We began with an antibody Fv modelled against putative minor capsid protein 1 from Gutmannvirinae, possibly just one domain of it.

Target: MMKPIPKHLLIHTVQYAEYTGTSGGWGGTGGSYKPAVAYKQVRMEPSTKLLTDSTGNSVSAKAVLFIDMVNSDYNNNIPKEKSKITFEGITFIVGQVDYLYARTLHHLEVYLV

Starting design: VH: QVQLVQSGAEVKKPGSSVKVSCKASGGTFSSRSISWVRQAPGQGLEWMGWIISLFGYTNYAQKFQGRVIITADESSNTAYMELNSLKSEDTAVYYCAKLEAGYDPLDPLRPYRYLKIWGQGTMVTVSS VL: DIVLTQTPLSLPVSLGDQASISCRSSQSLVDSNGNSVLHWYLQKPGQSPKLLIYKVSNRASGVPDRFSGSGSGTDFTLKISRVEAEDLGVYFCSQDDSDGTLTFGAGTKLELK

Structure prediction before any mutation:
Amino acid sequence: MMKPIPKHLLIHTVQYAEYTGTSGGWGGTGGSYKPAVAYKQVRMEPSTKLLTDSTGNSVSAKAVLFIDMVNSDYNNNIPKEKSKITFEGITFIVGQVDYLYARTLHHLEVYLV
Amino acid sequence: QVQLVQSGAEVKKPGSSVKVSCKASGGTFSSRSISWVRQAPGQGLEWMGWIISLFGYTNYAQKFQGRVIITADESSNTAYMELNSLKSEDTAVYYCAKLEAGYDPLDPLRPYRYLKIWGQGTMVTVSS
Amino acid sequence: DIVLTQTPLSLPVSLGDQASISCRSSQSLVDSNGNSVLHWYLQKPGQSPKLLIYKVSNRASGVPDRFSGSGSGTDFTLKISRVEAEDLGVYFCSQDDSDGTLTFGAGTKLELK
Repeated sequence: MMKPIPKHLLIHTVQYAEYTGTSGGWGGTGGSYKPAVAYKQVRMEPSTKLLTDSTGNSVSAKAVLFIDMVNSDYNNNIPKEKSKITFEGITFIVGQVDYLYARTLHHLEVYLV
Repeated sequence: QVQLVQSGAEVKKPGSSVKVSCKASGGTFSSRSISWVRQAPGQGLEWMGWIISLFGYTNYAQKFQGRVIITADESSNTAYMELNSLKSEDTAVYYCAKLEAGYDPLDPLRPYRYLKIWGQGTMVTVSS
Repeated sequence: DIVLTQTPLSLPVSLGDQASISCRSSQSLVDSNGNSVLHWYLQKPGQSPKLLIYKVSNRASGVPDRFSGSGSGTDFTLKISRVEAEDLGVYFCSQDDSDGTLTFGAGTKLELK
């Protein structure tokens, strides 16, 4: 069984605002968001991974966010595509969420554009 | 409890460059967002620029665009401000400060920024 | 290109007086929720500036409750209910815009009569 990501690597806090789709008010057809909550004890890194959208177009990620299922504080709130992550005043959009398994879900790699 | 320690005072000639360091100690050293602010003798505070060290993203005040270079070294937990083509009016105390971002949870699109922890300042004197 | 205008530039007081310092912005400083964003710093003689109040009215850690901030839109006020010797120095208001540009007012020197 793989060990959790060590706590000394999980040194960042980000703000997560979940995308709610078209459930917002006037102009909400472009999307709306729940109030932001903190993800604590996570890890942000620069990334250049190419992501492919549903139309086959590519976009390069700018960052990857690591969320460890054991050591991160994410309030059991799995990030969703199109949601926003804010780190150090810079806002990213969740482009892709990769689920990394050992026997069970070990951690998430959340690619940000 | 994070502390910011800056390099020592410098005396420079007009036309030269200066590079001031700002080392963070205490707390976590990764992802230091650092702003630089200067204060000429008897004058107010003047923002120069900031860096988001993890990504190397910078933002410079228009007045200093083209003359200032702000960099960071994550491995040493140190930020640097280099000011080129020095003139006598660049004589000032140069401060680094930890750039904090806050926001309303209901408006994650508009962060607000403030300078929570300040270094001790570095006097730079430009004289012929 | 937001300009912050502080008044007065010099404020002579006696210890125990109430002091009031004004900061006026050339543009409204409201967020999308109508809340205003403005910060105050104190620079005591021979020291680095220190954060006093953030987001109009929130006192930074260790700041006594005799300091209060108020205002909205373009007009902001810092009040000191009973001036003490340790309060003497130069007070700066500050804001950041949506592009991440920071600006400071020119400062108000609180000094003994």

Every structure and change in binding here was computed rather than seen in an experiment. Numbering runs sequentially along each chain; H: and L: mark the antibody's heavy and light chains, and target residues have no prefix.

The heavy chain made the contacts. In CDR-H2, H:L54 and H:F55 covered a hydrophobic patch around M44, F87 and F92, while H:I52 and H:Y57 leaned on I90. The target's loop residue E88 took a hydrogen bond from H:S33 and a salt bridge from H:K98. The long CDR-H3 reached across Q15, A17, P35, A36, K84 and G89.

## Step 1

The mutations H:S33->G, H:L54->P and H:P111->D were strongly disfavored by the calculation. The variant could not be placed reliably, so we can only infer why. Glycine removed the hydroxyl that bonded to E88, proline constrained the backbone beside M44 and F87, and aspartate put a charge where a ring had rested on G89.

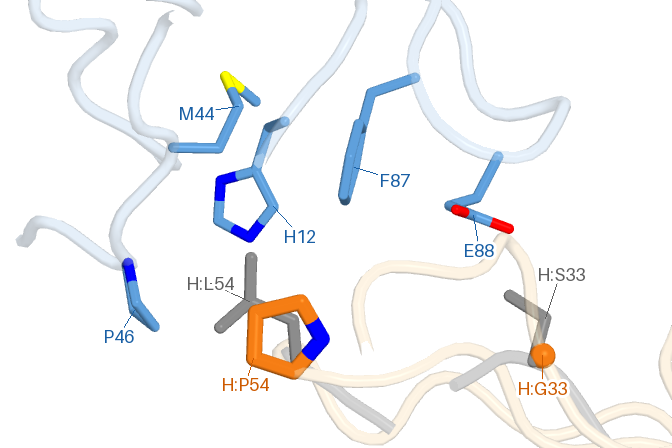
H:L54->P and H:S33->G overlaid on the earlier pose near M44, F87 and E88, with old side chains gray, new ones orange and target residues blue. Here and below, any dashes link polar atoms that lie close in one sampled model; the text follows the consensus of the predictions, so the two can differ.

## Step 2

With H:F55->I, H:A101->Q and H:P111->H, the design was expected to be a much weaker binder. No dependable pose emerged. The phenylalanine had spanned M44, P46, A63, F87 and F92, a surface isoleucine probably cannot cover, and the other mutations added bulk beside E88 and G89.

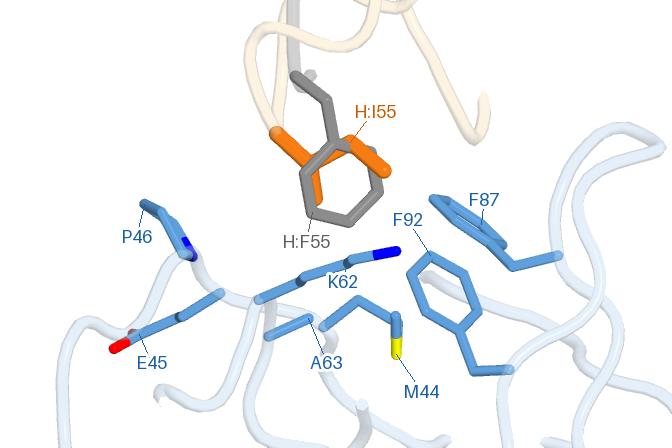
H:F55->I with M44, P46, A63, F87 and F92.

## Step 3

H:D107->N, H:L109->D and H:K116->D were predicted to boost binding, and became part of the best design so far. The leucine had only packed against K84; aspartate kept that contact and added a salt bridge. This charge pairing is the likeliest explanation, though the other mutations, neither in steady contact with the target, may have contributed. Meanwhile, H:P108 moved from A17 to A36, and H:K98 lost its bridge to E88.

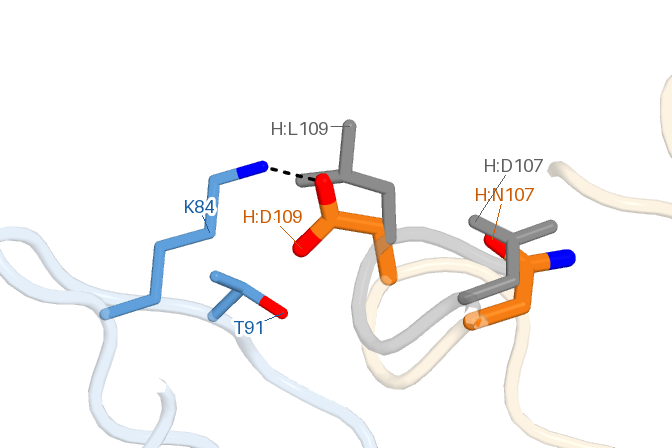
H:L109->D and H:D107->N with K84 and T91.

## Step 4

In CDR-L3, L:D96->S and L:T101->R proved superior by the score, and both were carried forward. Neither position held a steady target contact, before or after. Yet H:D109 gained packing on T91, and H:R113, already bonded to the backbone of G89, also bonded to that of E88. The effect was presumably indirect, perhaps through the positioning of CDR-H3.

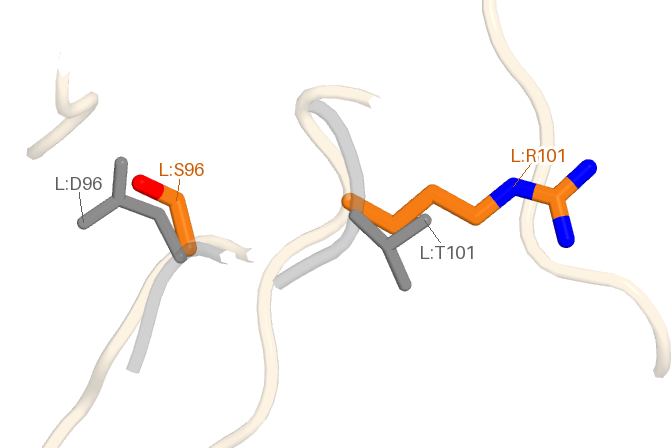
L:D96->S and L:T101->R, with no target residue near enough to draw.

## Step 5

H:P108->Y with H:R113->Q was predicted to diminish binding sharply. The tyrosine lay against Y33 instead of A36, and the shorter glutamine only grazed E88 and G89, giving up arginine's backbone hydrogen bonds. H:D109 also stopped packing on K84 and T91, and H:L54 lost a contact with P46, suggesting a wider loosening.

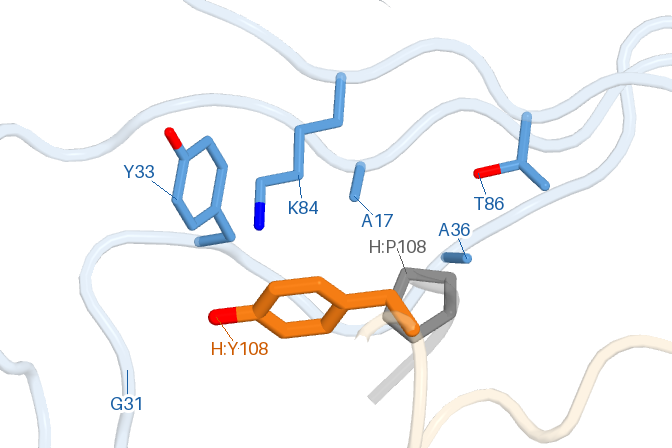
H:P108->Y with Y33, A36 and K84.

## Step 6

The calculation heavily disfavored H:I52->Y and H:A101->L, and found no convincing pose. Both original residues had packed against E88, with the isoleucine also touching I90. Larger side chains may have crowded this target loop.

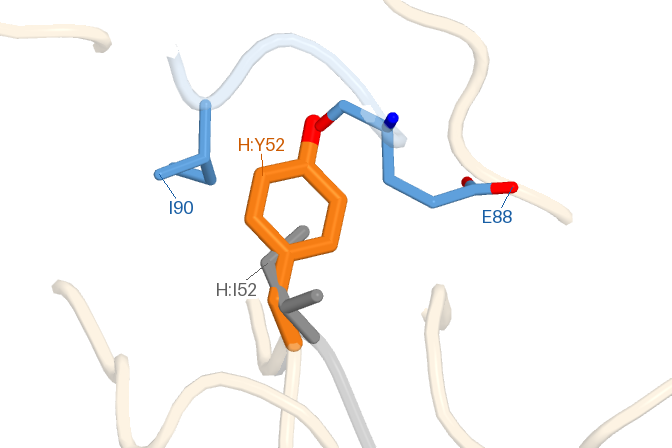
H:I52->Y overlaid on the earlier pose beside E88 and I90.

## Step 7

H:Y57->R and H:L106->P gave a design far inferior by the score. Its placement was uncertain. Arginine replaced the ring on I90 with a flexible, charged chain, while proline removed the leucine on P35 and may have reshaped CDR-H3.

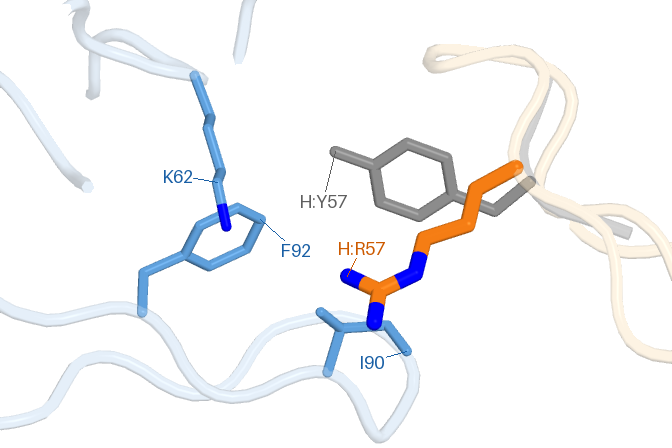
H:Y57->R with K62, I90 and F92.

## Step 8

After H:S30->N, H:I52->V and H:L54->F, we had what was expected to be a far weaker binder. Asparagine, like serine, only skimmed the target, and valine kept E88 but lost I90. The new phenylalanine added E45 to leucine's contacts, but its neighbor H:F55 lost P46. Adjacent rings may have competed for the same patch.

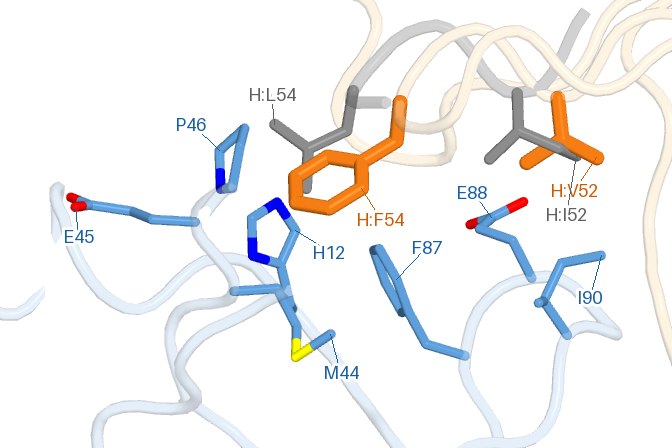
H:L54->F and H:I52->V with M44, E45, P46, E88 and I90.

## Step 9

H:Y57->K and H:L99->Y were predicted to diminish binding greatly. The model settled on no reliable pose. Lysine, like arginine earlier, was probably a poor partner for the nonpolar I90, and tyrosine added bulk where leucine had just brushed E88.

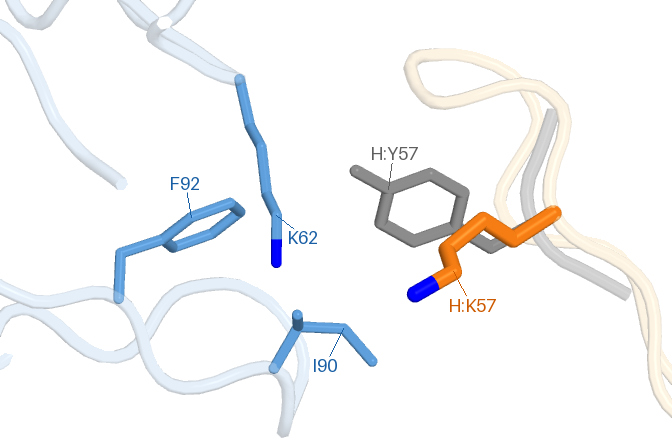
H:Y57->K overlaid on the earlier pose near K62, I90 and F92.

## Step 10

Together, H:Y57->Q, H:Y103->L and H:P108->S were strongly disfavored by the calculation. The pose shifted, with glutamine hardly reaching I90 and serine no longer packing on A36. H:Y103 had packed on and hydrogen-bonded to Q15; leucine turned instead to T86 and G89, bonding to T86 through the backbone. H:P105 gained packing around Q15, A17 and A36 but lost its backbone bond to A36, and H:F55 lost M44. The new contacts apparently could not replace the old.

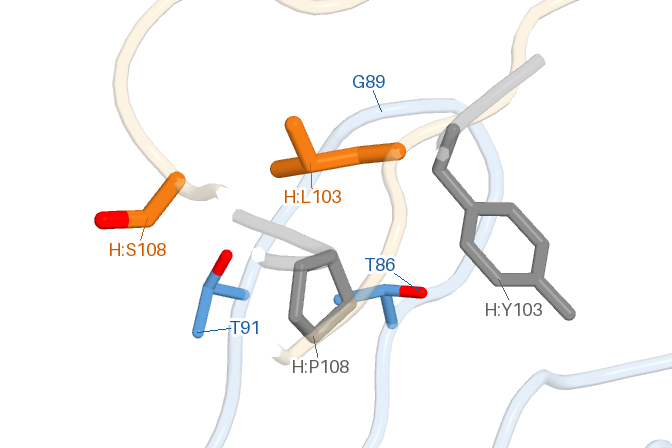
H:Y103->L and H:P108->S with T86, G89 and T91, the old binder overlaid on the new pose.

## Step 11

The pair H:L54->M and H:R113->Y was inferior by the score. Methionine kept leucine's contacts and added E45. Tyrosine still packed on G89 but made neither backbone hydrogen bond, and H:D109 lost its packing on K84. The missing bonds seem the likelier cost, though the mutations were not separated.

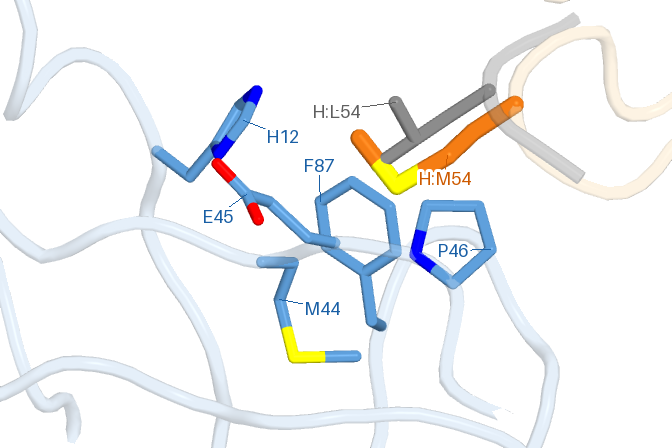
H:L54->M with M44, E45, P46 and F87.

## Step 12

H:R32->H, H:I52->V and H:F55->L were expected to make a weaker binder. Histidine gave up a faint contact with I11, and valine this time held both E88 and I90. Leucine retained F87 and F92 but missed M44, P46 and A63, while H:L54 also lost P46. Thinner coverage of the hydrophobic patch is a plausible cause.

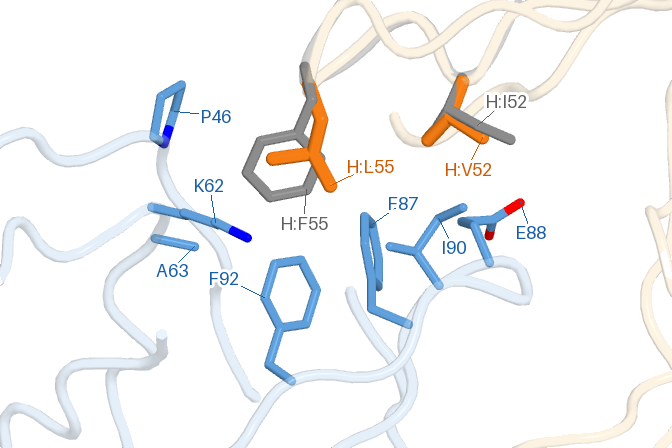
H:F55->L and H:I52->V with P46, A63, F87, I90 and F92.

## Step 13

By the score, H:L54->I, H:L99->H and H:Y103->L were far inferior. Isoleucine missed P46, histidine made no lasting contact, and H:Y57 slipped off I90. As in step 10, H:L103 left Q15 for T86 and G89, and H:P105 traded its backbone bond to A36 for packing. The repetition suggests that the tyrosine helped hold CDR-H3 in place.

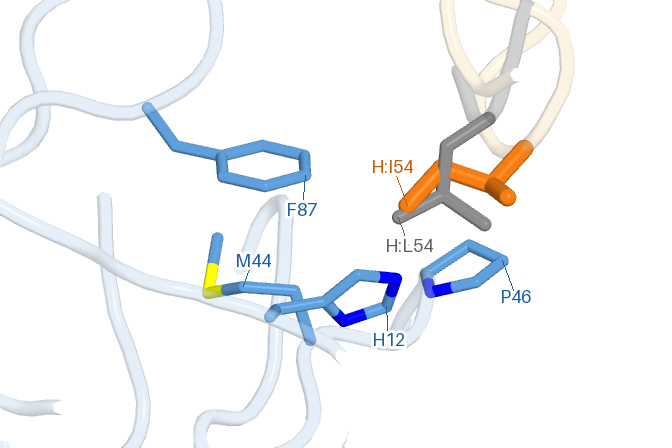
H:L54->I with M44, P46 and F87.

## Step 14

A steep drop in binding was predicted for H:P108->E, H:P111->V and H:R113->A. No trustworthy pose remained. Replacing the prolines on A36 and G89 may have made the loop more flexible, and alanine could not supply arginine's side-chain hydrogen bonds.

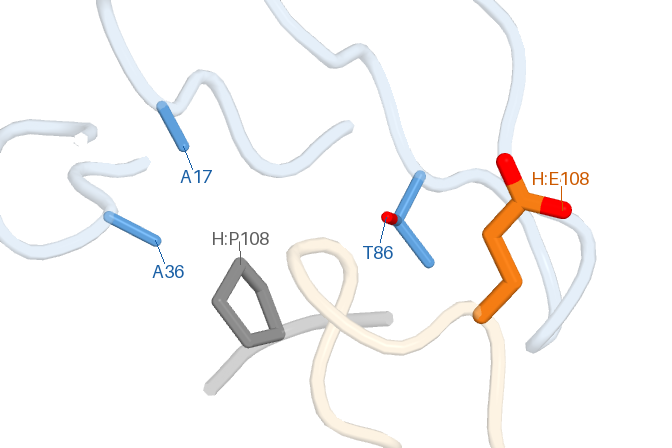
H:P108->E overlaid on the earlier pose near A17, A36 and T86.

## Step 15

H:S31->N, H:L99->E and H:R113->L were heavily disfavored by the calculation. The pose was unresolved, but all of them bordered E88. Asparagine replaced a serine that had been hydrogen-bonding to it, glutamate brought a like charge nearby, and leucine offered no donors for its backbone.

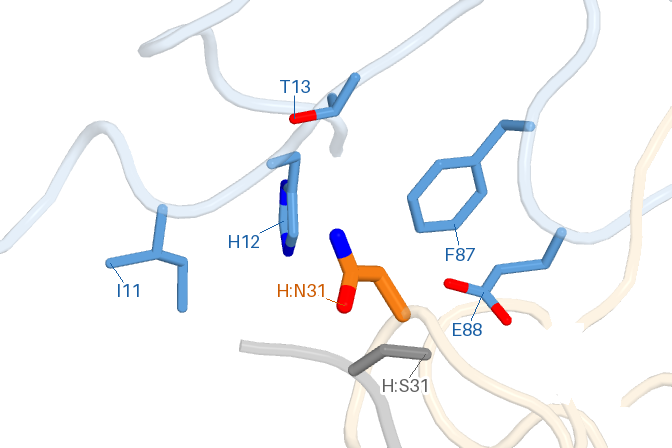
H:S31->N overlaid on the earlier pose near H12, F87 and E88.

## Step 16

With H:S30->G and H:S33->Y, a much weaker binder was expected. It could not be positioned with confidence. H:S30 had only grazed I11 and H12, so suspicion falls more on H:S33, where a bulky ring probably could not reproduce serine's close hydrogen bond to E88.

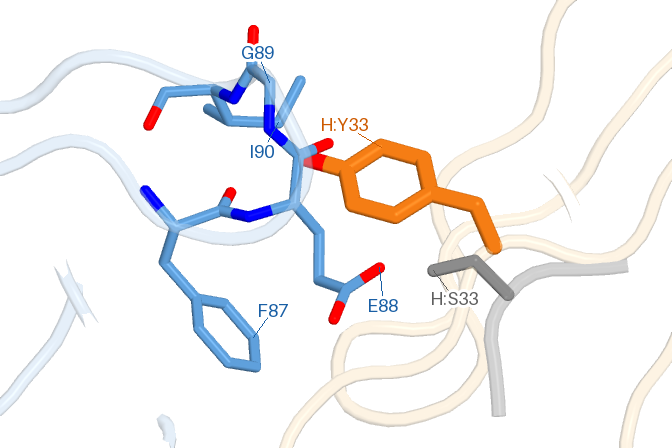
H:S33->Y overlaid on the earlier pose near F87, E88, G89 and I90.

## What the target wants

The best design overall came from step 4, carrying H:D107->N, H:L109->D, H:K116->D, L:D96->S and L:T101->R. It was far superior to the start by the score, with a confidently modelled interface.

Final design: VH: QVQLVQSGAEVKKPGSSVKVSCKASGGTFSSRSISWVRQAPGQGLEWMGWIISLFGYTNYAQKFQGRVIITADESSNTAYMELNSLKSEDTAVYYCAKLEAGYDPLNPDRPYRYLDIWGQGTMVTVSS VL: DIVLTQTPLSLPVSLGDQASISCRSSQSLVDSNGNSVLHWYLQKPGQSPKLLIYKVSNRASGVPDRFSGSGSGTDFTLKISRVEAEDLGVYFCSQSDSDGRLTFGAGTKLELK

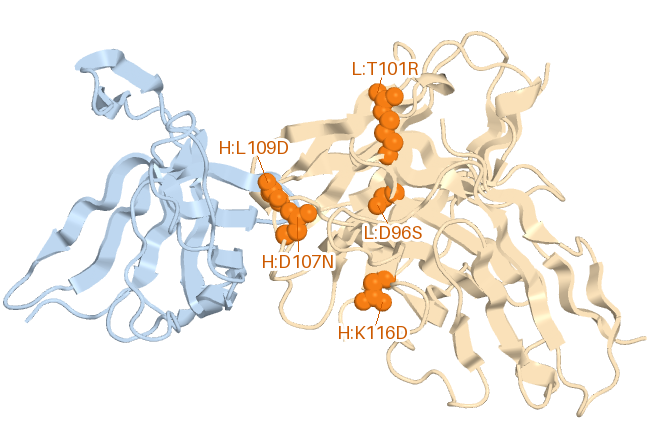
The final complex, target pale blue and binder pale orange, with side chains that differ from the start as orange spheres.

Because mutations always came in groups, each preference is an inference. On the hydrophobic patch, the predictions favored H:L54 beside the broad ring of H:F55, with H:I52 and H:Y57 covering I90. Around E88 and G89, they favored small donors at H:S31 and H:S33, a compact H:A101, and the long reach of H:R113 to the backbone. Along CDR-H3, they favored H:Y103 on Q15, the native prolines, and an acidic H:D109 facing K84, with L:S96 and L:R101 possibly helping indirectly.

The predictions argued against crowding E88, shrinking H:F55, putting a charged or amide side chain at H:Y57, or giving up the hydrogen bonds of H:R113.